Point mutants of a minibinder against a Gossypium SEC7 domain-containing protein

Target, SEC7 domain-containing protein from Gossypium: MELSLIKGGSLFNRKPSKGIEFLINTKKVGNSLEEVAAFLKNNTAGLSETVIGDYLGEREEFALRVMHTYVDSFNFKSMDFGEAIRFFLRGFRLPGEHRK

Starting binder: SSLFKKVLLQEIDVLYEAALAGEDIEAVVNKSVEKLMKAQEADEADEDEEESEEEKKRKENFIFTLVSFMYYTMYKYKSKALEARNIFYDYFQ

This is the structural model for those sequences.
Amino acid sequence: MELSLIKGGSLFNRKPSKGIEFLINTKKVGNSLEEVAAFLKNNTAGLSETVIGDYLGEREEFALRVMHTYVDSFNFKSMDFGEAIRFFLRGFRLPGEHRK
Amino acid sequence: SSLFKKVLLQEIDVLYEAALAGEDIEAVVNKSVEKLMKAQEADEADEDEEESEEEKKRKENFIFTLVSFMYYTMYKYKSKALEARNIFYDYFQ
Repeated sequence: MELSLIKGGSLFNRKPSKGIEFLINTKKVGNSLEEVAAFLKNNTAGLSETVIGDYLGEREEFALRVMHTYVDSFNFKSMDFGEAIRFFLRGFRLPGEHRK
Repeated sequence: SSLFKKVLLQEIDVLYEAALAGEDIEAVVNKSVEKLMKAQEADEADEDEEESEEEKKRKENFIFTLVSFMYYTMYKYKSKALEARNIFYDYFQ
């Protein structure tokens, strides 16, 4: 595993937008919407699923388009569609539900 | 949270119906985000914690992501919108 990929994954888990920038700048991830979305979907760098959800929810234009591309990348036959939805939802925690 | 969850389950059906009607994504999403933010604030009114502006923004971004994802999947893929609605409802109830 390349050092830049390990560092990029660690940075992503702290500051997702900076992690993506680092990975693009070091050429470990392509700079297209499709390449970034595939990187998040395949999760080969130890990315936190919660942080992936945080990134895809940023109200920044690039991240929003990555989220749409991410959704569009799933096969939408019924079984694959349902699995894609459940995979995305695993990164979500309801606000206020974590005080237990 | 009791109120947030109740509103969320209601909004899943609101989003479903809006998606079938082809309503504008931005308008539908912003309206549902507003409702969920209010429900969350009501649930948190009994807590002694003061909330920073950054914490409020993170919560709003979380809600925005959830609502945007749910609506986009149902709006874009209308033939599977009922399946999506059922998965969302089951996941959060």

All structures and effects described here were computed predictions, and none was measured in the laboratory.

(1) Swapping binder Leu66 to Pro and Tyr77 to Ile was predicted to be deleterious, and the starting design remained the template, meaning the best design so far. Leu66, in helix 3, had rested on target Phe92, while Tyr77, in the following loop, had hydrogen-bonded to target Asp72 and lain against Phe76 and Phe81. The mutant could not be placed reliably on the target. Proline may have disrupted the helix, and isoleucine lacked tyrosine's ring and hydroxyl.

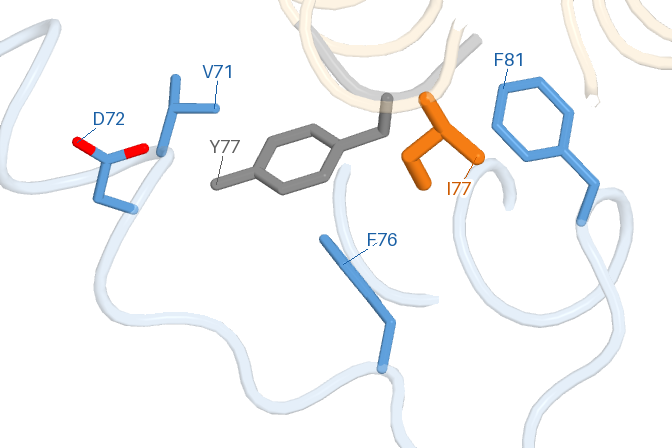
Binder Tyr77 to Ile near target Val71, Asp72, Phe76 and Phe81, with the old side chain gray, the new one orange and target residues blue. Dashes in these pictures mark polar contacts in a single prediction; only those that persist from model to model count as bonds in the text.

(2) A mutant with binder Glu47 to Leu, Phe69 to Leu and Ala84 to Tyr ranked worse. Its position on the target was uncertain. Glu47 had made no stable contact, but Phe69 had covered target Val71, Ile85 and Phe88, and Ala84, in helix 4, had met target Phe81. Less bulk at 69 or more at 84 could have spoiled this hydrophobic fit.

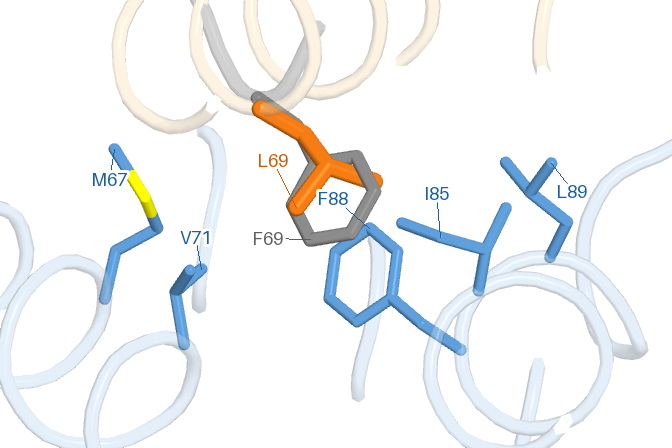
Binder Phe69 to Leu, with target Met67, Val71, Ile85, Phe88 and Leu89.

(3) Binder Phe4 to Ile, Leu66 to Val and Tyr72 to Asn were together predicted to be neutral, leaving the template unchanged. Val66 still reached target Phe92, while position 4 lost a marginal contact. Asn72 only grazed target His68 and Val71 and gave up tyrosine's hydrogen bond to Asp72. New contacts from binder Leu8, Arg58 and Asn61 may have compensated.

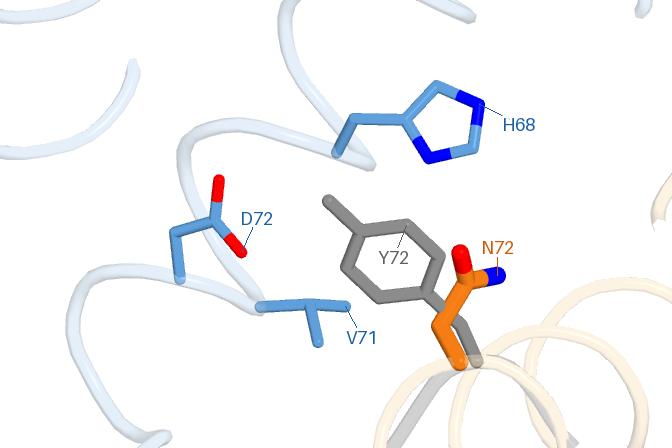
Binder Tyr72 to Asn, with target His68, Val71 and Asp72.

(4) The predicted effect of binder Ile25 to Gln with Ser68 to Met was positive, and this mutant became the template. Ser68 had scarcely reached target Met67, whereas the longer, nonpolar methionine lay against both Leu64 and Met67. Gln25, in helix 2, came just within reach of target His68. Binder Arg58 also gained a salt bridge to target Asp54. The gain could not be assigned to either swap alone.

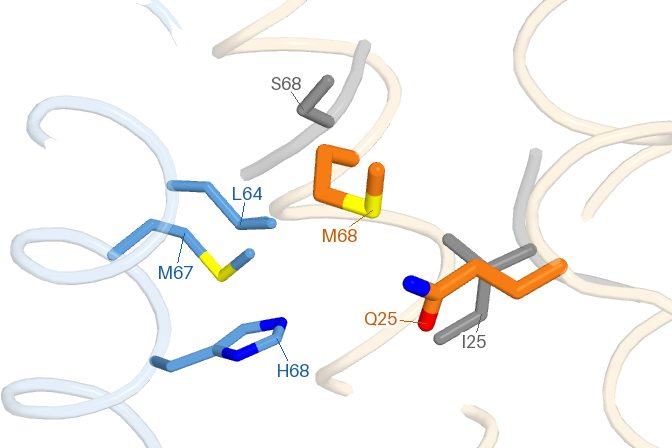
Binder Ser68 to Met and Ile25 to Gln, with target Leu64, Met67 and His68.

(5) Binder Phe69 to Met, combined with Glu83 to Asp, was predicted to be harmful. Methionine kept target Met67, Val71 and Phe88 and added Tyr70, but lost Phe74, Ile85 and Leu89. The shorter Asp83 no longer reached target Phe81. A flexible chain probably filled the hydrophobic patch less well than a broad ring, although both swaps cost contacts.

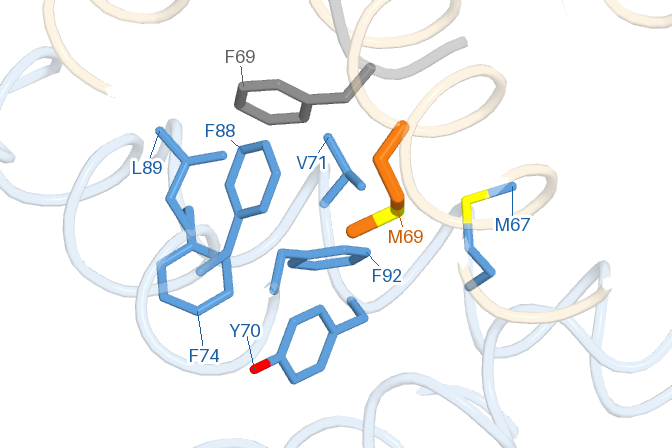
Binder Phe69 to Met, with target Met67, Tyr70, Val71, Phe74, Phe88, Leu89 and Phe92.

(6) With binder Asn61 to Tyr and Phe92 to Tyr, the ranking was essentially unchanged, and the template was kept. Tyr61 lost asparagine's contact with target Gly57. Tyr92 retained target Leu89 and Leu94, and its added hydroxyl allowed a hydrogen bond to the backbone of target Phe92. The salt bridge from binder Arg58 disappeared, so gains and losses may have balanced.

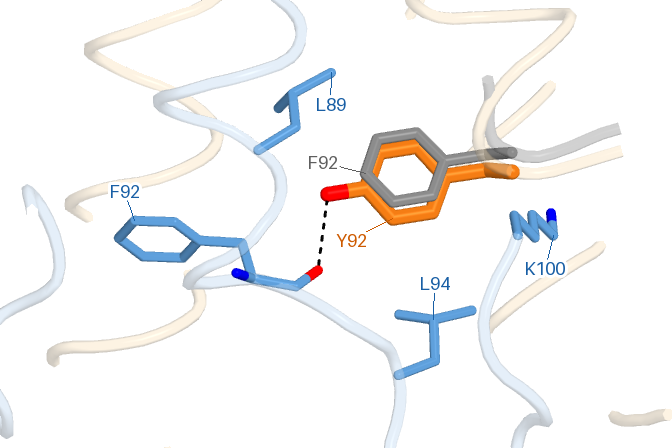
Binder Phe92 to Tyr, with target Leu89, Phe92, Leu94 and Lys100.

(7) The mutant carrying binder Asn61 to Lys and Ala84 to Leu ranked worse. Lys61 left target Gly57 for Asp54 and a salt bridge with Glu58, and Leu84 touched target Ile85 as well as Phe81. However, binder Arg58 lost its salt bridge, and Phe4 and Gln40 separated from target Pro95. The larger side chains may have shifted the binder at the expense of other contacts.

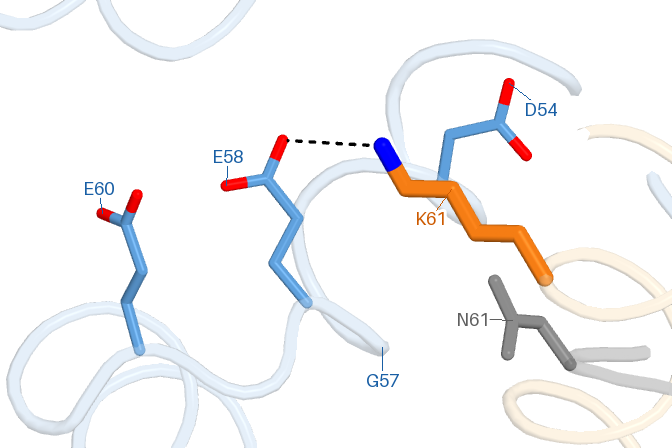
Binder Asn61 to Lys, with target Asp54, Gly57, Glu58 and Glu60.

(8) Swapping binder Glu47 to Asp, Tyr77 to His and Asp90 to Tyr was predicted to be harmless but brought no gain, so the template stood. Positions 47 and 90 had no lasting target contact in either form. His77 preserved the hydrogen bond to the backbone of target Val71 and the packing on Phe74 and Phe81, and added a hydrogen bond to Asn75. Another polar aromatic ring thus appeared able to stand in for tyrosine.

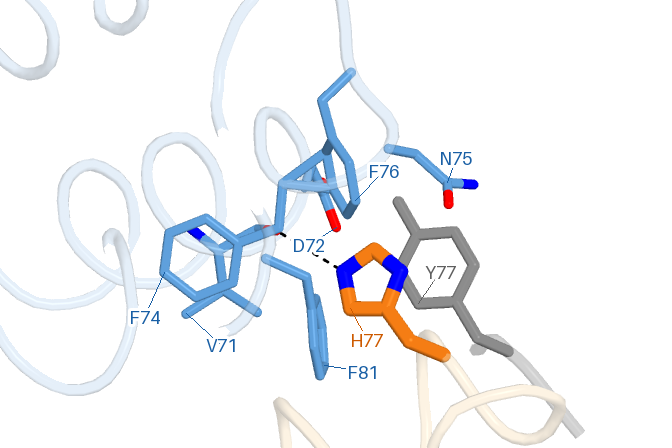
Binder Tyr77 to His, with target Val71, Asp72, Phe74, Asn75, Phe76 and Phe81.

(9) Binder Phe62 to Arg and Phe64 to Val, both in helix 3, were jointly predicted to be beneficial and were carried into a new template. Phe62 had lain along the target loop from Phe92 to Pro95. Arginine kept Phe92, reached Thr50 and hydrogen-bonded to the Arg93 backbone. Val64 settled against target Gly57, where Phe64 had lacked a stable contact in the previous template. Binder Asn30 and Asn61 gained hydrogen bonds to target Arg59 and the Asp54 backbone, respectively. A long polar residue and a compact one may have let the helix seat more closely.

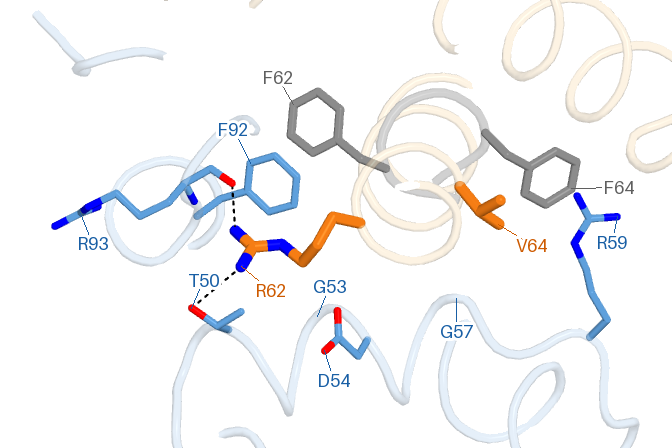
Binder Phe62 to Arg and Phe64 to Val, with target Thr50, Gly53, Asp54, Gly57, Arg59, Phe92 and Arg93.

(10) For binder Arg62 to Lys with Phe88 to Trp, the predicted effect was strongly negative. Lysine formed a salt bridge with target Asp54 but lost Thr50 and the Arg93 backbone bond. Trp88 touched the same target residues as phenylalanine, Ile85 and Leu89. Binder Glu60 also lost its salt bridge to target Arg59. Either the loss of arginine's branched hydrogen-bonding group or the bulk of tryptophan could have been responsible.

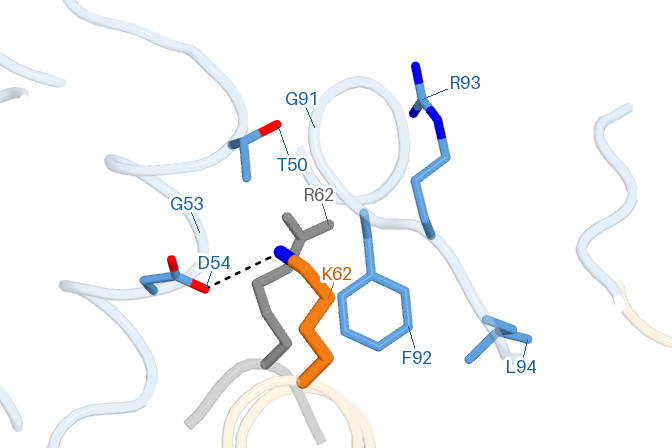
Binder Arg62 to Lys, with target Thr50, Gly53, Asp54, Gly91, Phe92, Arg93 and Leu94.

(11) Binder Gln25 to Thr, Ala84 to Leu and Gln93 to Glu gave a mutant that ranked worse. The shorter Thr25 lost the template's hydrogen bond to target His68, and position 93 stayed clear of the target. Leu84 again added target Ile85, while binder Thr73 lost Phe81 and Ile85. As in mutant 7, leucine may have crowded this patch, though it was not tested alone.

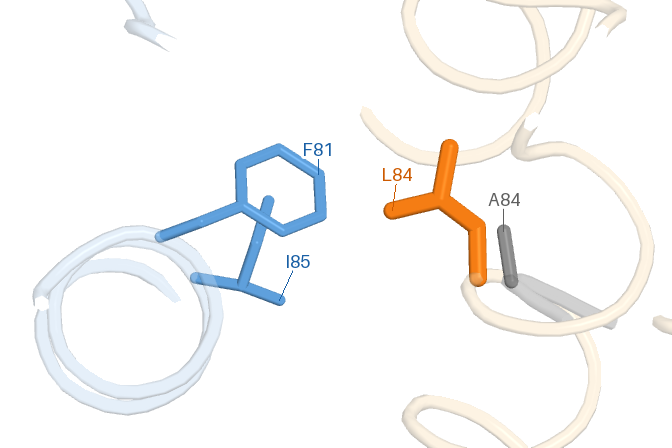
Binder Ala84 to Leu, with target Phe81 and Ile85.

(12) The combination of binder Phe4 to Arg, Gln40 to Tyr and Arg62 to Asp was predicted to be deleterious. Arg4, in helix 1, gave up packing on target Leu94, whereas Tyr40 kept Pro95. Asp62 lost the Arg93 backbone bond and only brushed that target loop. Aspartate was probably too short, and its charge may have been unfavorable near target Asp54.

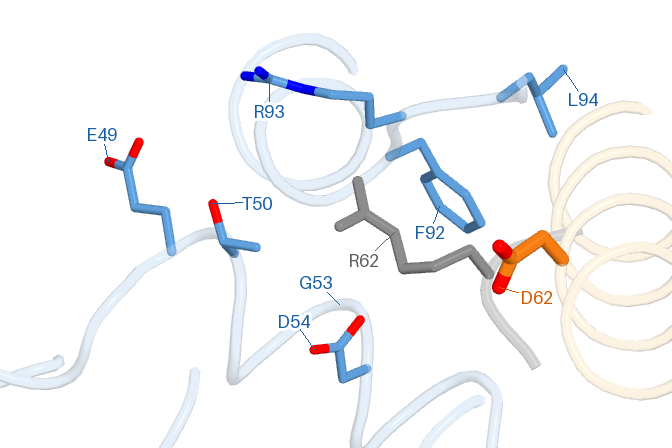
Binder Arg62 to Asp, with target Glu49, Thr50, Gly53, Asp54, Phe92, Arg93 and Leu94.

(13) Swapping binder Glu60 to Lys and Phe69 to Asn was predicted to be very harmful. The charge reversal removed the salt bridge to target Arg59. Asn69 retained only target Phe88, losing Met67, Val71 and Ile85. A small polar residue likely left the hydrophobic center of the site poorly covered.

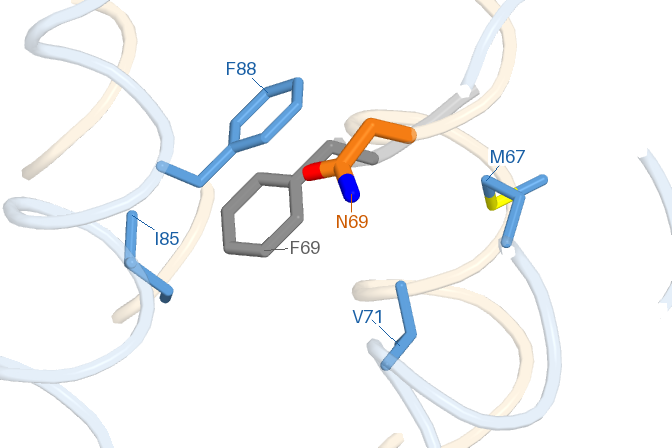
Binder Phe69 to Asn, with target Met67, Val71, Ile85 and Phe88.

(14) Binder Lys80 to Arg and Asp90 to Glu had a neutral predicted effect and were not adopted. Both swaps conserved charge and contacts: Arg80 lay on target Phe81, and Glu90 remained at the fringe of Arg86. Binder Tyr77 gained backbone hydrogen bonds to the target while Glu60 lost its salt bridge, suggesting that this bridge was not indispensable.

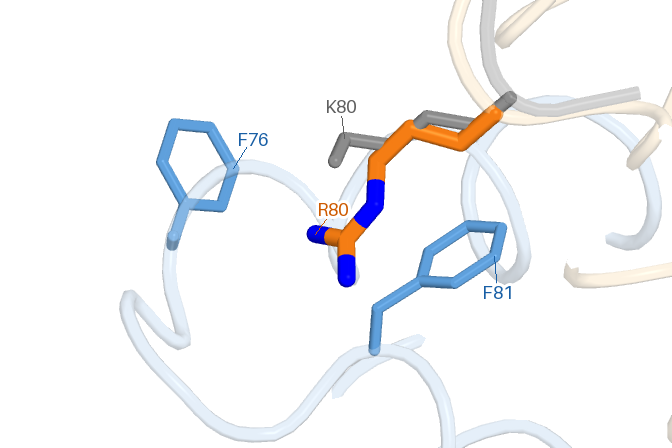
Binder Lys80 to Arg, with target Phe76 and Phe81.

(15) With binder Arg62 to Tyr and Tyr72 to Arg, the mutant ranked far worse. Tyr62 kept target Phe92 and the Arg93 backbone bond but lost Thr50. Arg72 formed a salt bridge with target Asp72 but left His68. Binder Gln25 and Asn30 lost their hydrogen bonds, and Val64 left target Gly57. Since asparagine had been tolerated at 72, a shift of the binder seemed a likelier cause than loss of that ring alone.

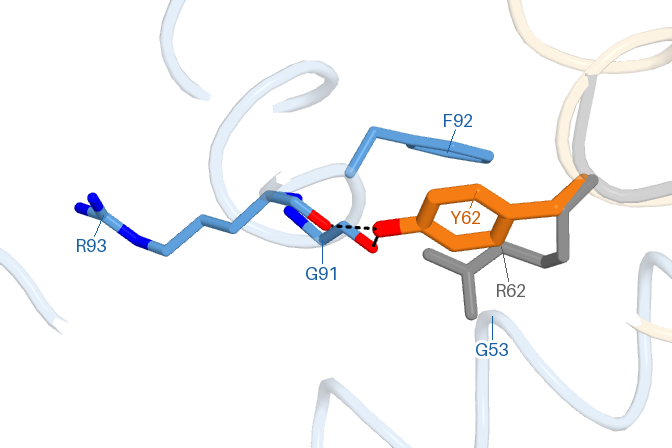
Binder Arg62 to Tyr, with the old binder laid onto the new pose and target Gly53, Gly91, Phe92 and Arg93 drawn.

(16) Binder Phe4 to Trp with Phe92 to Tyr was predicted to be neutral, and the template was retained. Trp4 rested on target Leu94 as phenylalanine had. Tyr92 also kept Leu94 and traded target Leu89 for Glu97. Both ends of the binder seemed to accept a different aromatic ring beside this target loop.

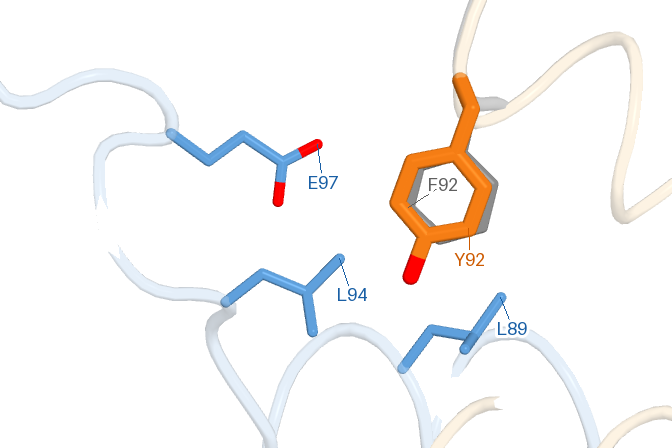
Binder Phe92 to Tyr, with target Leu89, Leu94 and Glu97.

(17) The swaps Gln40 to Lys and Arg62 to Gln in the binder ranked level with the template and did not replace it. Lys40 exchanged packing on target Pro95 for a hydrogen bond to its backbone. Gln62 lost Thr50 and the Arg93 bond but hydrogen-bonded to target Asp54 and touched Phe92 and Pro95. Neither a positive charge at 62 nor that backbone bond therefore appeared essential.

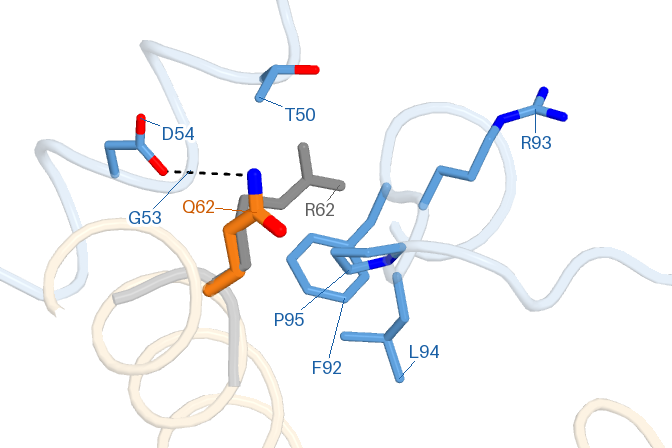
Binder Arg62 to Gln, with target Thr50, Gly53, Asp54, Phe92, Arg93, Leu94 and Pro95.

(18) Binder Ser2 to Tyr, Met68 to Thr and Tyr91 to Met were together predicted to be highly beneficial, making this mutant the template. Tyr2 had no persistent target contact, and Thr68 only skimmed target Leu64 and Met67. Met91, in helix 4, gave up tyrosine's hydrogen bonds to target Arg99 and the Leu89 backbone, and lay against Arg86 and Leu89. Binder Leu66 and Phe69 gained target Leu89, and Phe69 also reached Phe74. Slimmer side chains may have improved the central packing, but the contacts did not fully explain so large a gain.

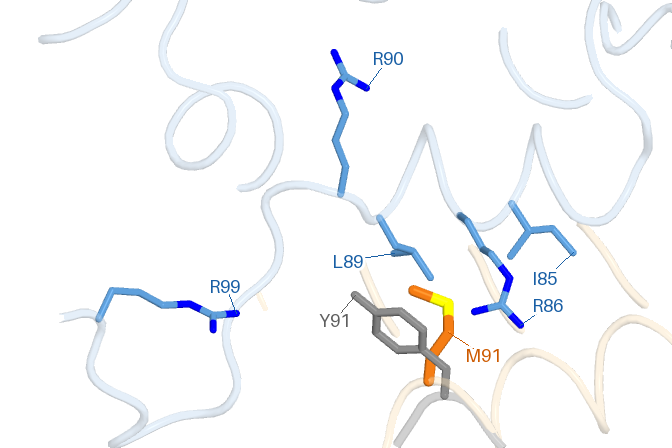
Binder Tyr91 to Met, with target Ile85, Arg86, Leu89, Arg90 and Arg99.

(19) The predicted effect of binder Ser52 to Asp with Val64 to Leu was negative. Loop position 52 stayed away from the target. Leu64 kept target Gly57 and added Arg59, but binder Arg62, Phe69 and Lys76 lost packing on target Thr50, Phe74 and Asp72, respectively. The longer side chain may have pushed helix 3 out of its best fit.

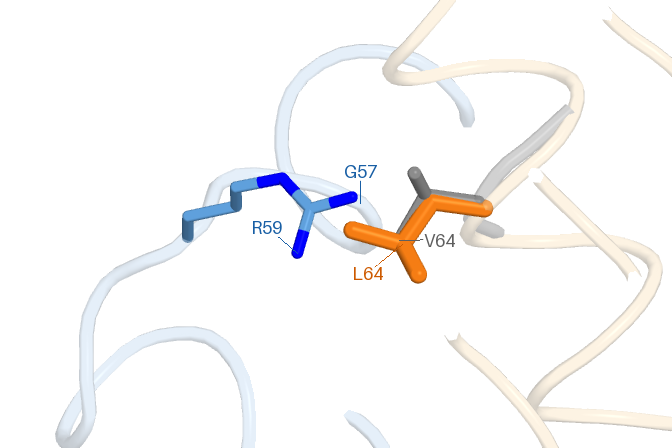
Binder Val64 to Leu, with target Gly57 and Arg59.

Mutant 18 was the best overall and ranked far better than the starting design, with a confidently predicted interface. Its new binder residues were Tyr2, Gln25, Arg62, Val64, Thr68 and Met91.

Final binder: SYLFKKVLLQEIDVLYEAALAGEDQEAVVNKSVEKLMKAQEADEADEDEEESEEEKKRKENRIVTLVTFMYYTMYKYKSKALEARNIFYDMFQ

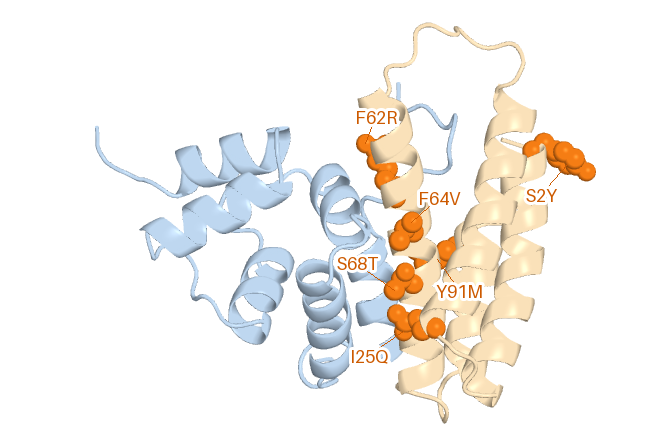
The final complex, with the target pale blue, the binder pale orange and side chains that differ from the start shown as orange spheres.

The predictions favored a hydrophobic center built from binder helices 3 and 4. Phe69 spanned target Met67, Val71, Phe74, Ile85, Phe88 and Leu89, supported by nonpolar Leu66, Ile87, Phe88 and Met91. A small Ala84 and a polar aromatic residue at binder position 77 suited the region around target Phe81, and aromatic residues at binder positions 4 and 92 suited target Leu94.

Around this center, the favored design placed compact Val64 and Thr65 near target Gly57, Arg62 beside target Asp54, and a short Thr68 near target Leu64 and Met67. Glutamine was also tolerated at 62. Binder Gln25 hydrogen-bonded to target His68, Asn30 and Glu60 met target Arg59, and Tyr72 and Lys76 met target Asp72.

The predictions argued most consistently against replacing binder Phe69 or enlarging Ala84. Lys, Asp or Tyr at 62, Leu at 64, Pro at 66, Arg at 72 and Trp at 88 also appeared only in poorer mutants, and a new salt bridge was no assurance of improvement. Because swaps were always made in groups, each of these preferences remained an inference.